Side-chain edits in a nanobody against a DUF488 domain-containing protein

The target was a bacterial DUF488 domain-containing protein: MDIRCKRIYEHPAPLDGHRVLVDRLWPRGIRRTEAQLELWLPEIAPSNELRRWFAHEPQRFDEFTQRYRLELAGQAERLGQLRALAETGTLTLLYATRDDRRNNACVLADQLRASECRKS

The starting nanobody, numbered sequentially along its chain, was: QWQLVESGGGLVQAGGSLRLSCTASGFPVSKYWMGWYRQTAGNEREWVAFIVGEGFTNYADSVKGRFTISRDNAKNTVYLQMNSLKPEDTAVYYCATRFKRGGETEHYWGQGTPVTVSS

Folding the sequences together gives this model.
């Protein structure tokens, strides 16, 4: 699977493939028509409670990752939808936060790749 | 030899309906991402809808609630039911698939079917 993470504020590119926003809140300053999304999937995003607790604090990221993975364990249908997209082309998970490593999209991407490893 | 053949386009009055068909040859539509795009002169192709996997669908905001994508795997055909058509829906409509070749994402396109919505 080719799964990428990209800030939604970067220009859309044809190589992005399937463009999916995985934040719960719509990003400030982006019109729907400018985003060029195939899918906005806010239901896959961290819960409001977890998002507010994390508050993008880097020191909390390890615990955030563990708690978000527990939330994703109950999301088999939506994970399956994202895998179906990734099997047919590049899947680009879009997010708004400035931290390009410590964010929900990166955790979700790792979770999607981990299921692929079960086949080997 | 893959082939996508669109049909069902034409002239329709605003508020009317059309159903577009896309029949695939050389691959099963059930195993591929299948989409509809549309294009007006001087503009890039605009994604309209997709269907993939176990029948997972989504739509562009401009058509949500008015258009429905479906497929008939036995006929190897994808449909776009277009209701409540507006003049802004006037375009050439393309059926497409996406696939990986050597790790690269590629598109395969049909020839297109023109749709004109008159006021």
């Amino acid at each position: 699977m080719d799964i990428r993470c990209k800030r939604i504020y970067e220009h859309p590119a044809p190589l992005d493939g399937h463009r999916v926003l995985v934040d719960r809140l719509w990003p400030r300053g982006i019109r729907r028509t400018e985003a060029q999304l195939e899918l906005w999937l806010p239901e896959i995003a961290p819960s409001n409670e977890l998002r507010r607790w994390f508050a993008h604090e880097p020191q909390r990221f390890d615990e955030f990752t563990q708690r978000y993975r527990l939330e994703l364990a109950g999301q088999a249908e939506r994970l399956g939808q994202l895998r179906a997209l990734a099997e047919t082309g590049t899947l680009t998970l879009l997010y708004a936060t400035r931290d390009d490593r410590r964010n929900n999209a990166c955790v979700l991407a790792d979770q999607l790749r981990a299921s692929e490893c079960r086949k080997s | 030899q893959w082939q996508l053949v669109e049909s069902g386009g034409g002239l329709v009055q605003a508020g009317g309906s059309l159903r577009l068909s896309c029949t695939a040859s050389g691959f099963p539509v059930s195993k591929y991402w299948m989409g509809w795009y549309r294009q007006t002169a001087g503009n890039e192709r605009e994604w309209v809808a997709f269907i993939v996997g176990e029948g997972f669908t989504n739509y562009a905001d401009s058509v949500k609630g008015r258009f429905t994508i479906s497929r008939d795997n036995a006929k190897n055909t994808v449909y776009l039911q277009m209701n409540s058509l507006k003049p802004e829906d006037t375009a050439v409509y393309y059926c497409a698939t996406r696939f990986k070749r050597g790790g690269e994402t590629e598109h395969y396109w049909g020839q297109g079917t023109p749709v004109t919505v008159s006021s």

All structures and binding effects described here were predicted by computation, not measured.

Step 1 combined F56->T and N58->V in the binder's CDR2 loop. F56 had rested against target L39, Q81 and L85, while N58 had touched target L39 and hydrogen-bonded to the backbone of E38. The edited binder was predicted to underperform the baseline, here the starting design, by a wide margin. No reliable bound structure emerged, and the loss could not be assigned to either edit.

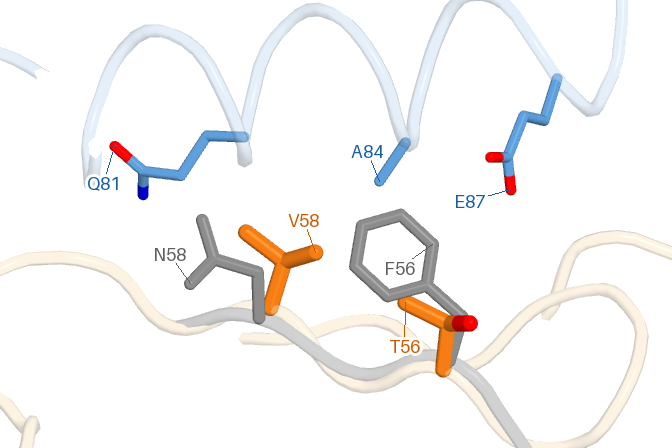
F56->T and N58->V near target Q81, A84 and E87, with the old binder overlaid on the new pose, old side chains gray, new ones orange and target residues blue. Throughout, dashed lines are the polar contacts of just the one model drawn; the text counts only contacts that most of the models share.

Step 2 made the CDR2 edit F50->Q, replacing a ring that lay against target E38 and L85. In this variant, modelled binding was far weaker than in the baseline. The binder could not be placed with confidence, perhaps because a polar amide was a poor substitute for a broad nonpolar face.

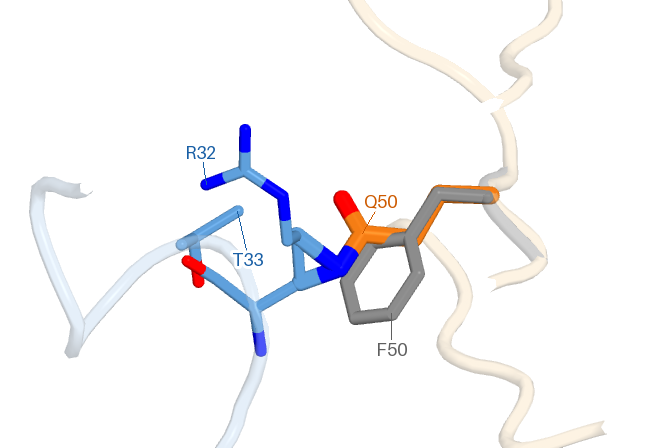
F50->Q near target R32 and T33, with the old binder overlaid on the new pose.

Step 3 paired Y32->N in CDR1 with E106->Y in CDR3. Y32 had only grazed target T88, and E106 had made no consistent contact. Together the edits were predicted to favor binding, and both entered the baseline. N32 still grazed T88 and Y106 found no steady partner, so the contacts did not explain the gain.

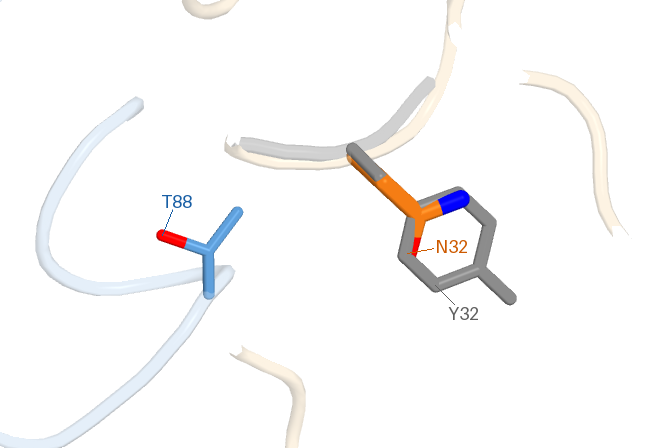
Y32->N beside target T88.

Step 4 tested F56->W, enlarging the ring that met target L39, Q81 and L85. The variant was computed to bind less tightly than the baseline. W56 kept Q81 but exchanged the two leucines for target G80 and A84, while binder W33 gained a hydrogen bond to target E38. The larger ring probably fitted less well against the leucines.

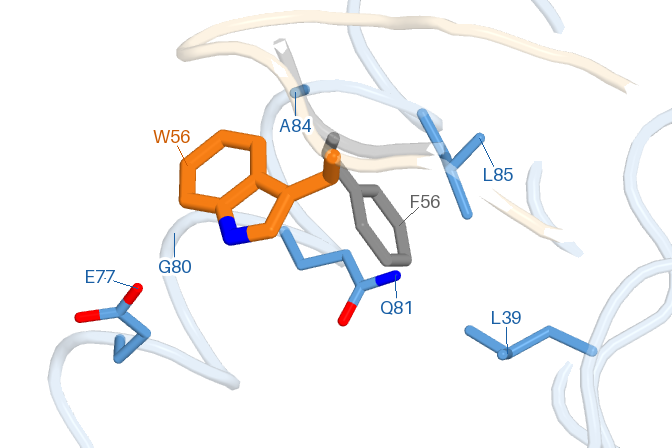
F56->W among target L39, G80, Q81, A84 and L85.

Step 5 introduced V52->I and N58->W in CDR2. V52 had touched target A84, and N58 had hydrogen-bonded to the target backbone at E38. With both installed, the binder was expected to be far inferior to the baseline. No dependable complex was obtained. Added bulk or the loss of the asparagine's hydrogen bond could have been responsible.

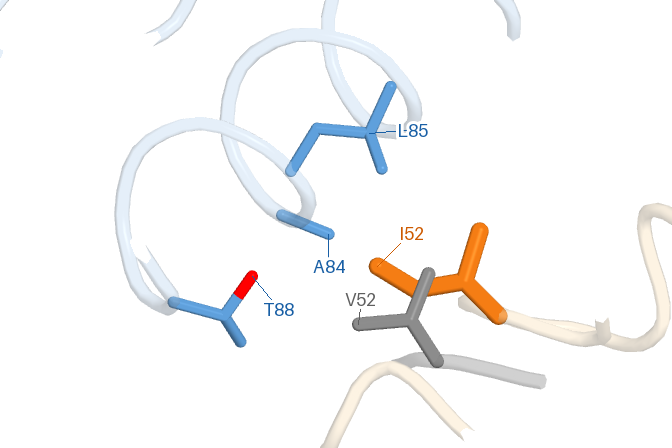
V52->I near target A84, L85 and T88.

Step 6 joined F50->E to the CDR3 edit T105->L. F50 had contacted target E38 and L85, and T105 had lain against target G89. This binder fell far short of the baseline in predicted binding, and its placement was uncertain. A carboxylate near target E38 may have been repelled, although the two edits were not separated.

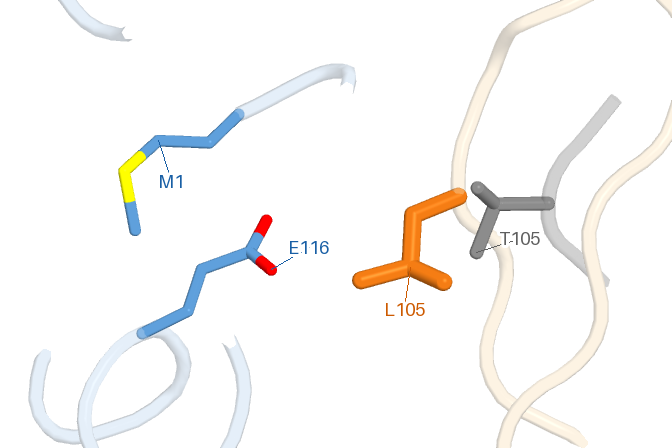
T105->L near target M1 and E116, with the old binder overlaid on the new pose.

Step 7 applied F56->T alone, removing the ring from target L39, Q81 and L85. The computed association was much weaker than in the baseline, with no well-defined binding geometry. This edit was therefore damaging even without its partner from step 1, probably because threonine was too short and polar to cover the patch.

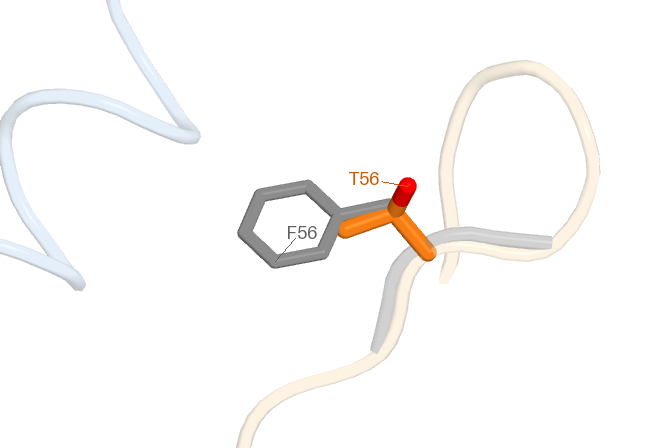
F56->T with the old binder overlaid on the new pose and no target residue close enough to draw.

Step 8 made the CDR1 edit W33->V, where the indole had packed against H18 in a target strand and T88 in a target helix. The edit was predicted to disfavor binding strongly relative to the baseline. No trustworthy interface resulted. A small branched side chain presumably could not span the two residues.

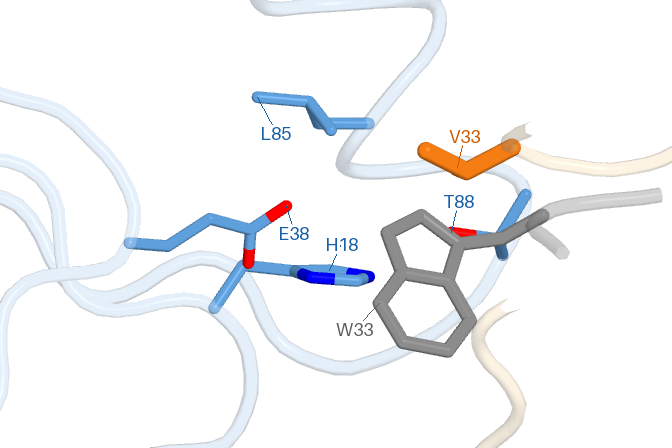
W33->V near target H18, E38, L85 and T88.

Step 9 tried W33->Q at the same contact with target H18 and T88. This variant was modelled as binding far less tightly than the baseline, and its bound position was unresolved. Glutamine offered more reach than valine and could form hydrogen bonds, which suggested that the missing feature was a flat ring.

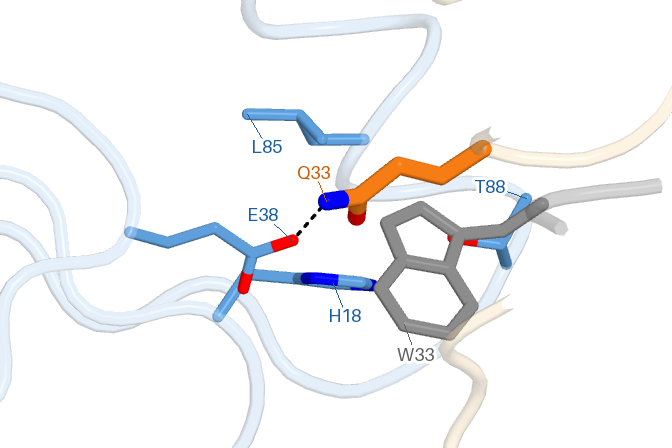
W33->Q near target H18, E38, L85 and T88.

Step 10 examined F56->M, substituting a flexible chain for the ring on target L39, Q81 and L85. With methionine installed, the design was predicted to be a much poorer binder than the baseline. It gave no reliable pose. Hydrophobic character alone was apparently insufficient without the rigid shape of phenylalanine.

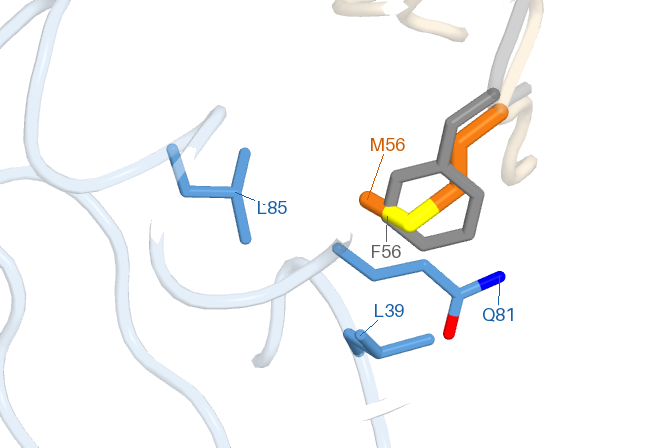
F56->M beside target L39, Q81 and L85.

Step 11 made the edit H107->L at a CDR3 position with no lasting target contact. The resulting binder was predicted to outbind the baseline and replaced it. L107 likewise had no regular partner, and binder K100 lost its contact with target G89. An effect on loop conformation was possible, but the contacts offered no explanation.

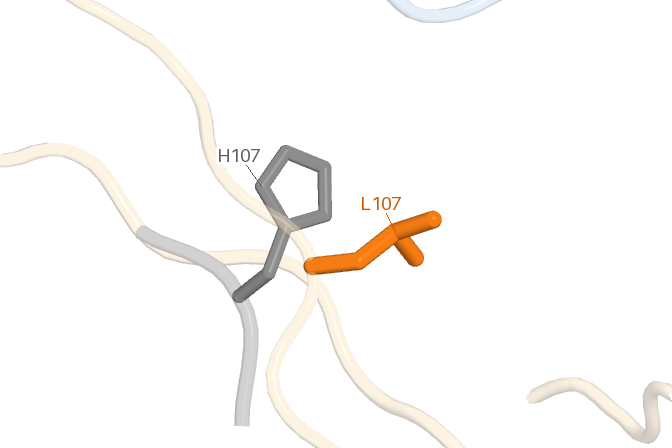
H107->L, with no target residue close enough to draw.

Step 12 introduced W33->Y, where the tryptophan by then touched target H18, E38 and T88. Modelled binding was stronger than in the baseline, and the edit was carried forward. Y33 preserved those contacts and added a hydrogen bond to E38. Binder V52 also gained contact with target L85 and T88, and binder E104 formed a salt bridge with target R4. Tyrosine probably suited the site by combining an aromatic face with a hydroxyl for the target's carboxylate.

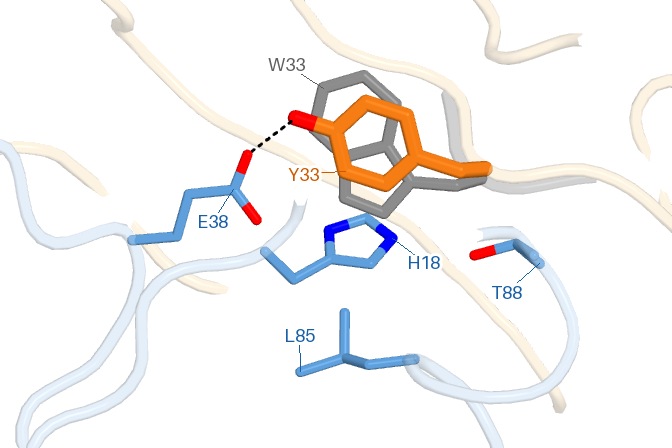
W33->Y among target H18, E38, L85 and T88.

Step 13 combined F56->L with the CDR3 edit E104->W. F56 had covered target L39, Q81 and L85, while E104 had paired with target R4 and touched L15. Against the baseline, the edits were computed to disfavor binding heavily, and the complex could not be confidently modelled. Losing the ring, the charge pair or both may have been the cause.

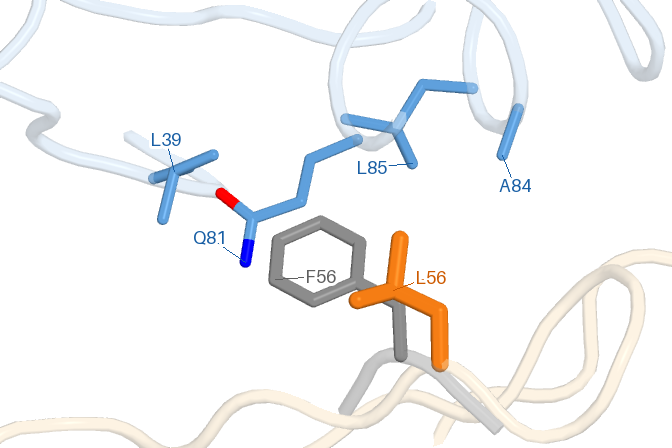
F56->L near target L39, Q81, A84 and L85.

Step 14 tested V52->Y, where valine sat against A84, L85 and T88 of a target helix. The variant was expected to bind much less tightly than the baseline. No credible bound arrangement was found. A tyrosine ring was probably too large for a position so close to the helix.

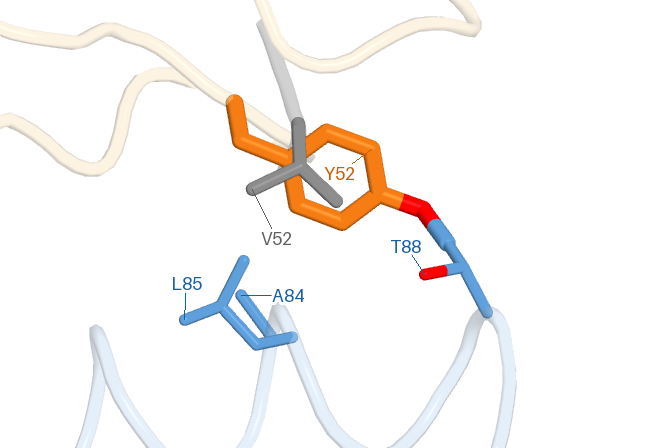
V52->Y beside target A84, L85 and T88.

Step 15 made the edit N58->F, removing the amide that hydrogen-bonded to the target backbone at E38. With phenylalanine in place, the binder was predicted to be far inferior to the baseline, and its contacts could not be established. Every variant that replaced N58 fared poorly, consistent with a need for a compact polar group, though only this one isolated the position.

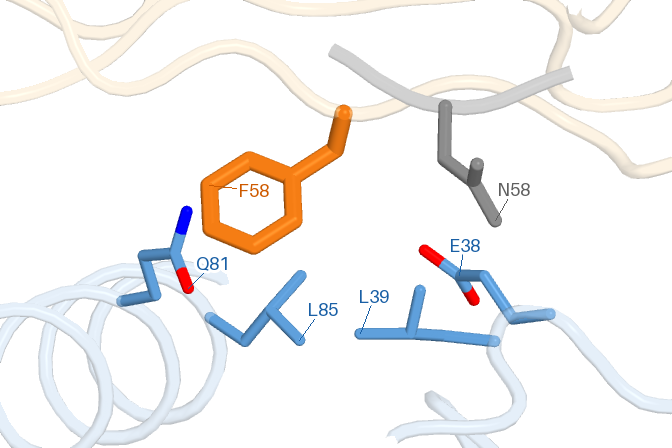
N58->F near target E38, L39, Q81 and L85.

Step 16 examined R98->H in CDR3. The arginine had lain against target G17 and H18 and formed a salt bridge with target E38. The edited binder was predicted to underperform the baseline. H98 retained the G17 and H18 contacts but not the salt bridge, so its shorter reach or largely neutral side chain may have accounted for the decline.

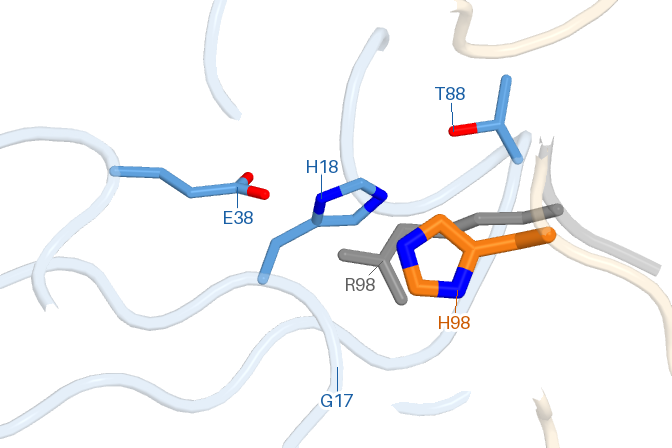
R98->H among target G17, H18, E38 and T88.

Step 17 applied T105->S, removing a methyl group from the residue resting on target G89. Computed binding was stronger than in the baseline, and the edit was kept. S105 touched both G89 and T90, perhaps because the smaller side chain settled closer to that target loop. Binder V52 lost its contact with target T88, and binder R98 lost its salt bridge with target E38, suggesting that this bridge alone did not explain arginine's advantage.

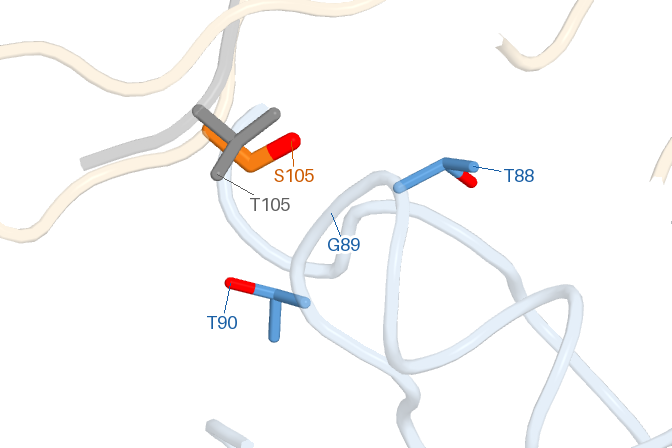
T105->S beside target T88, G89 and T90.

Step 18 introduced Y33->L, replacing the residue that packed against target H18, E38 and T88 and hydrogen-bonded to E38. The edit was predicted to disfavor binding sharply compared with the baseline, and it left the pose undetermined. Leucine lacked both ring and hydroxyl, and the results with valine and glutamine pointed to the ring as the likelier requirement.

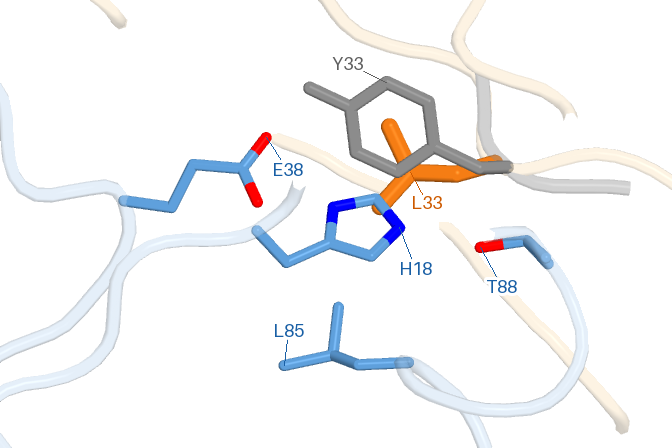
Y33->L near target H18, E38, L85 and T88.

The best design overall came from step 17 and carried Y32->N, W33->Y, T105->S, E106->Y and H107->L. It had a confidently modelled interface and was predicted to bind far better than the starting design.

Its sequence was: QWQLVESGGGLVQAGGSLRLSCTASGFPVSKNYMGWYRQTAGNEREWVAFIVGEGFTNYADSVKGRFTISRDNAKNTVYLQMNSLKPEDTAVYYCATRFKRGGESYLYWGQGTPVTVSS

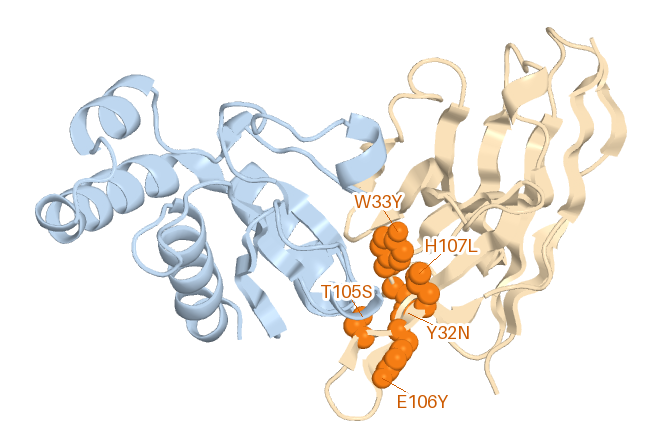
The whole final complex, with the target pale blue, the binder pale orange and side chains that differ from the start as orange spheres.

The predictions favored a binder with aromatic residues at positions 33, 50 and 56. Tyrosine did best at 33, covering target H18 and T88 while hydrogen-bonding to E38. Phenylalanine was preferred at 50, against target E38 and L85, and at 56, against target L39 and Q81. Around these, the favored side chains were a small valine at 52 facing the target helix, an asparagine at 58 for the backbone of target E38, an arginine at 98 along target G17 and H18, and a serine at 105 beside target G89 and T90.

In the best model, binder W47 also packed against target L37 and E38, binder Y106 reached target L15, and binder D61 and E104 paired with target R32 and R4, respectively, although none of these positions was tested alone. The predictions argued against nonaromatic side chains at 33 and 56, polar ones at 50, large rings at 52 and 58, tryptophan at 56 and histidine at 98.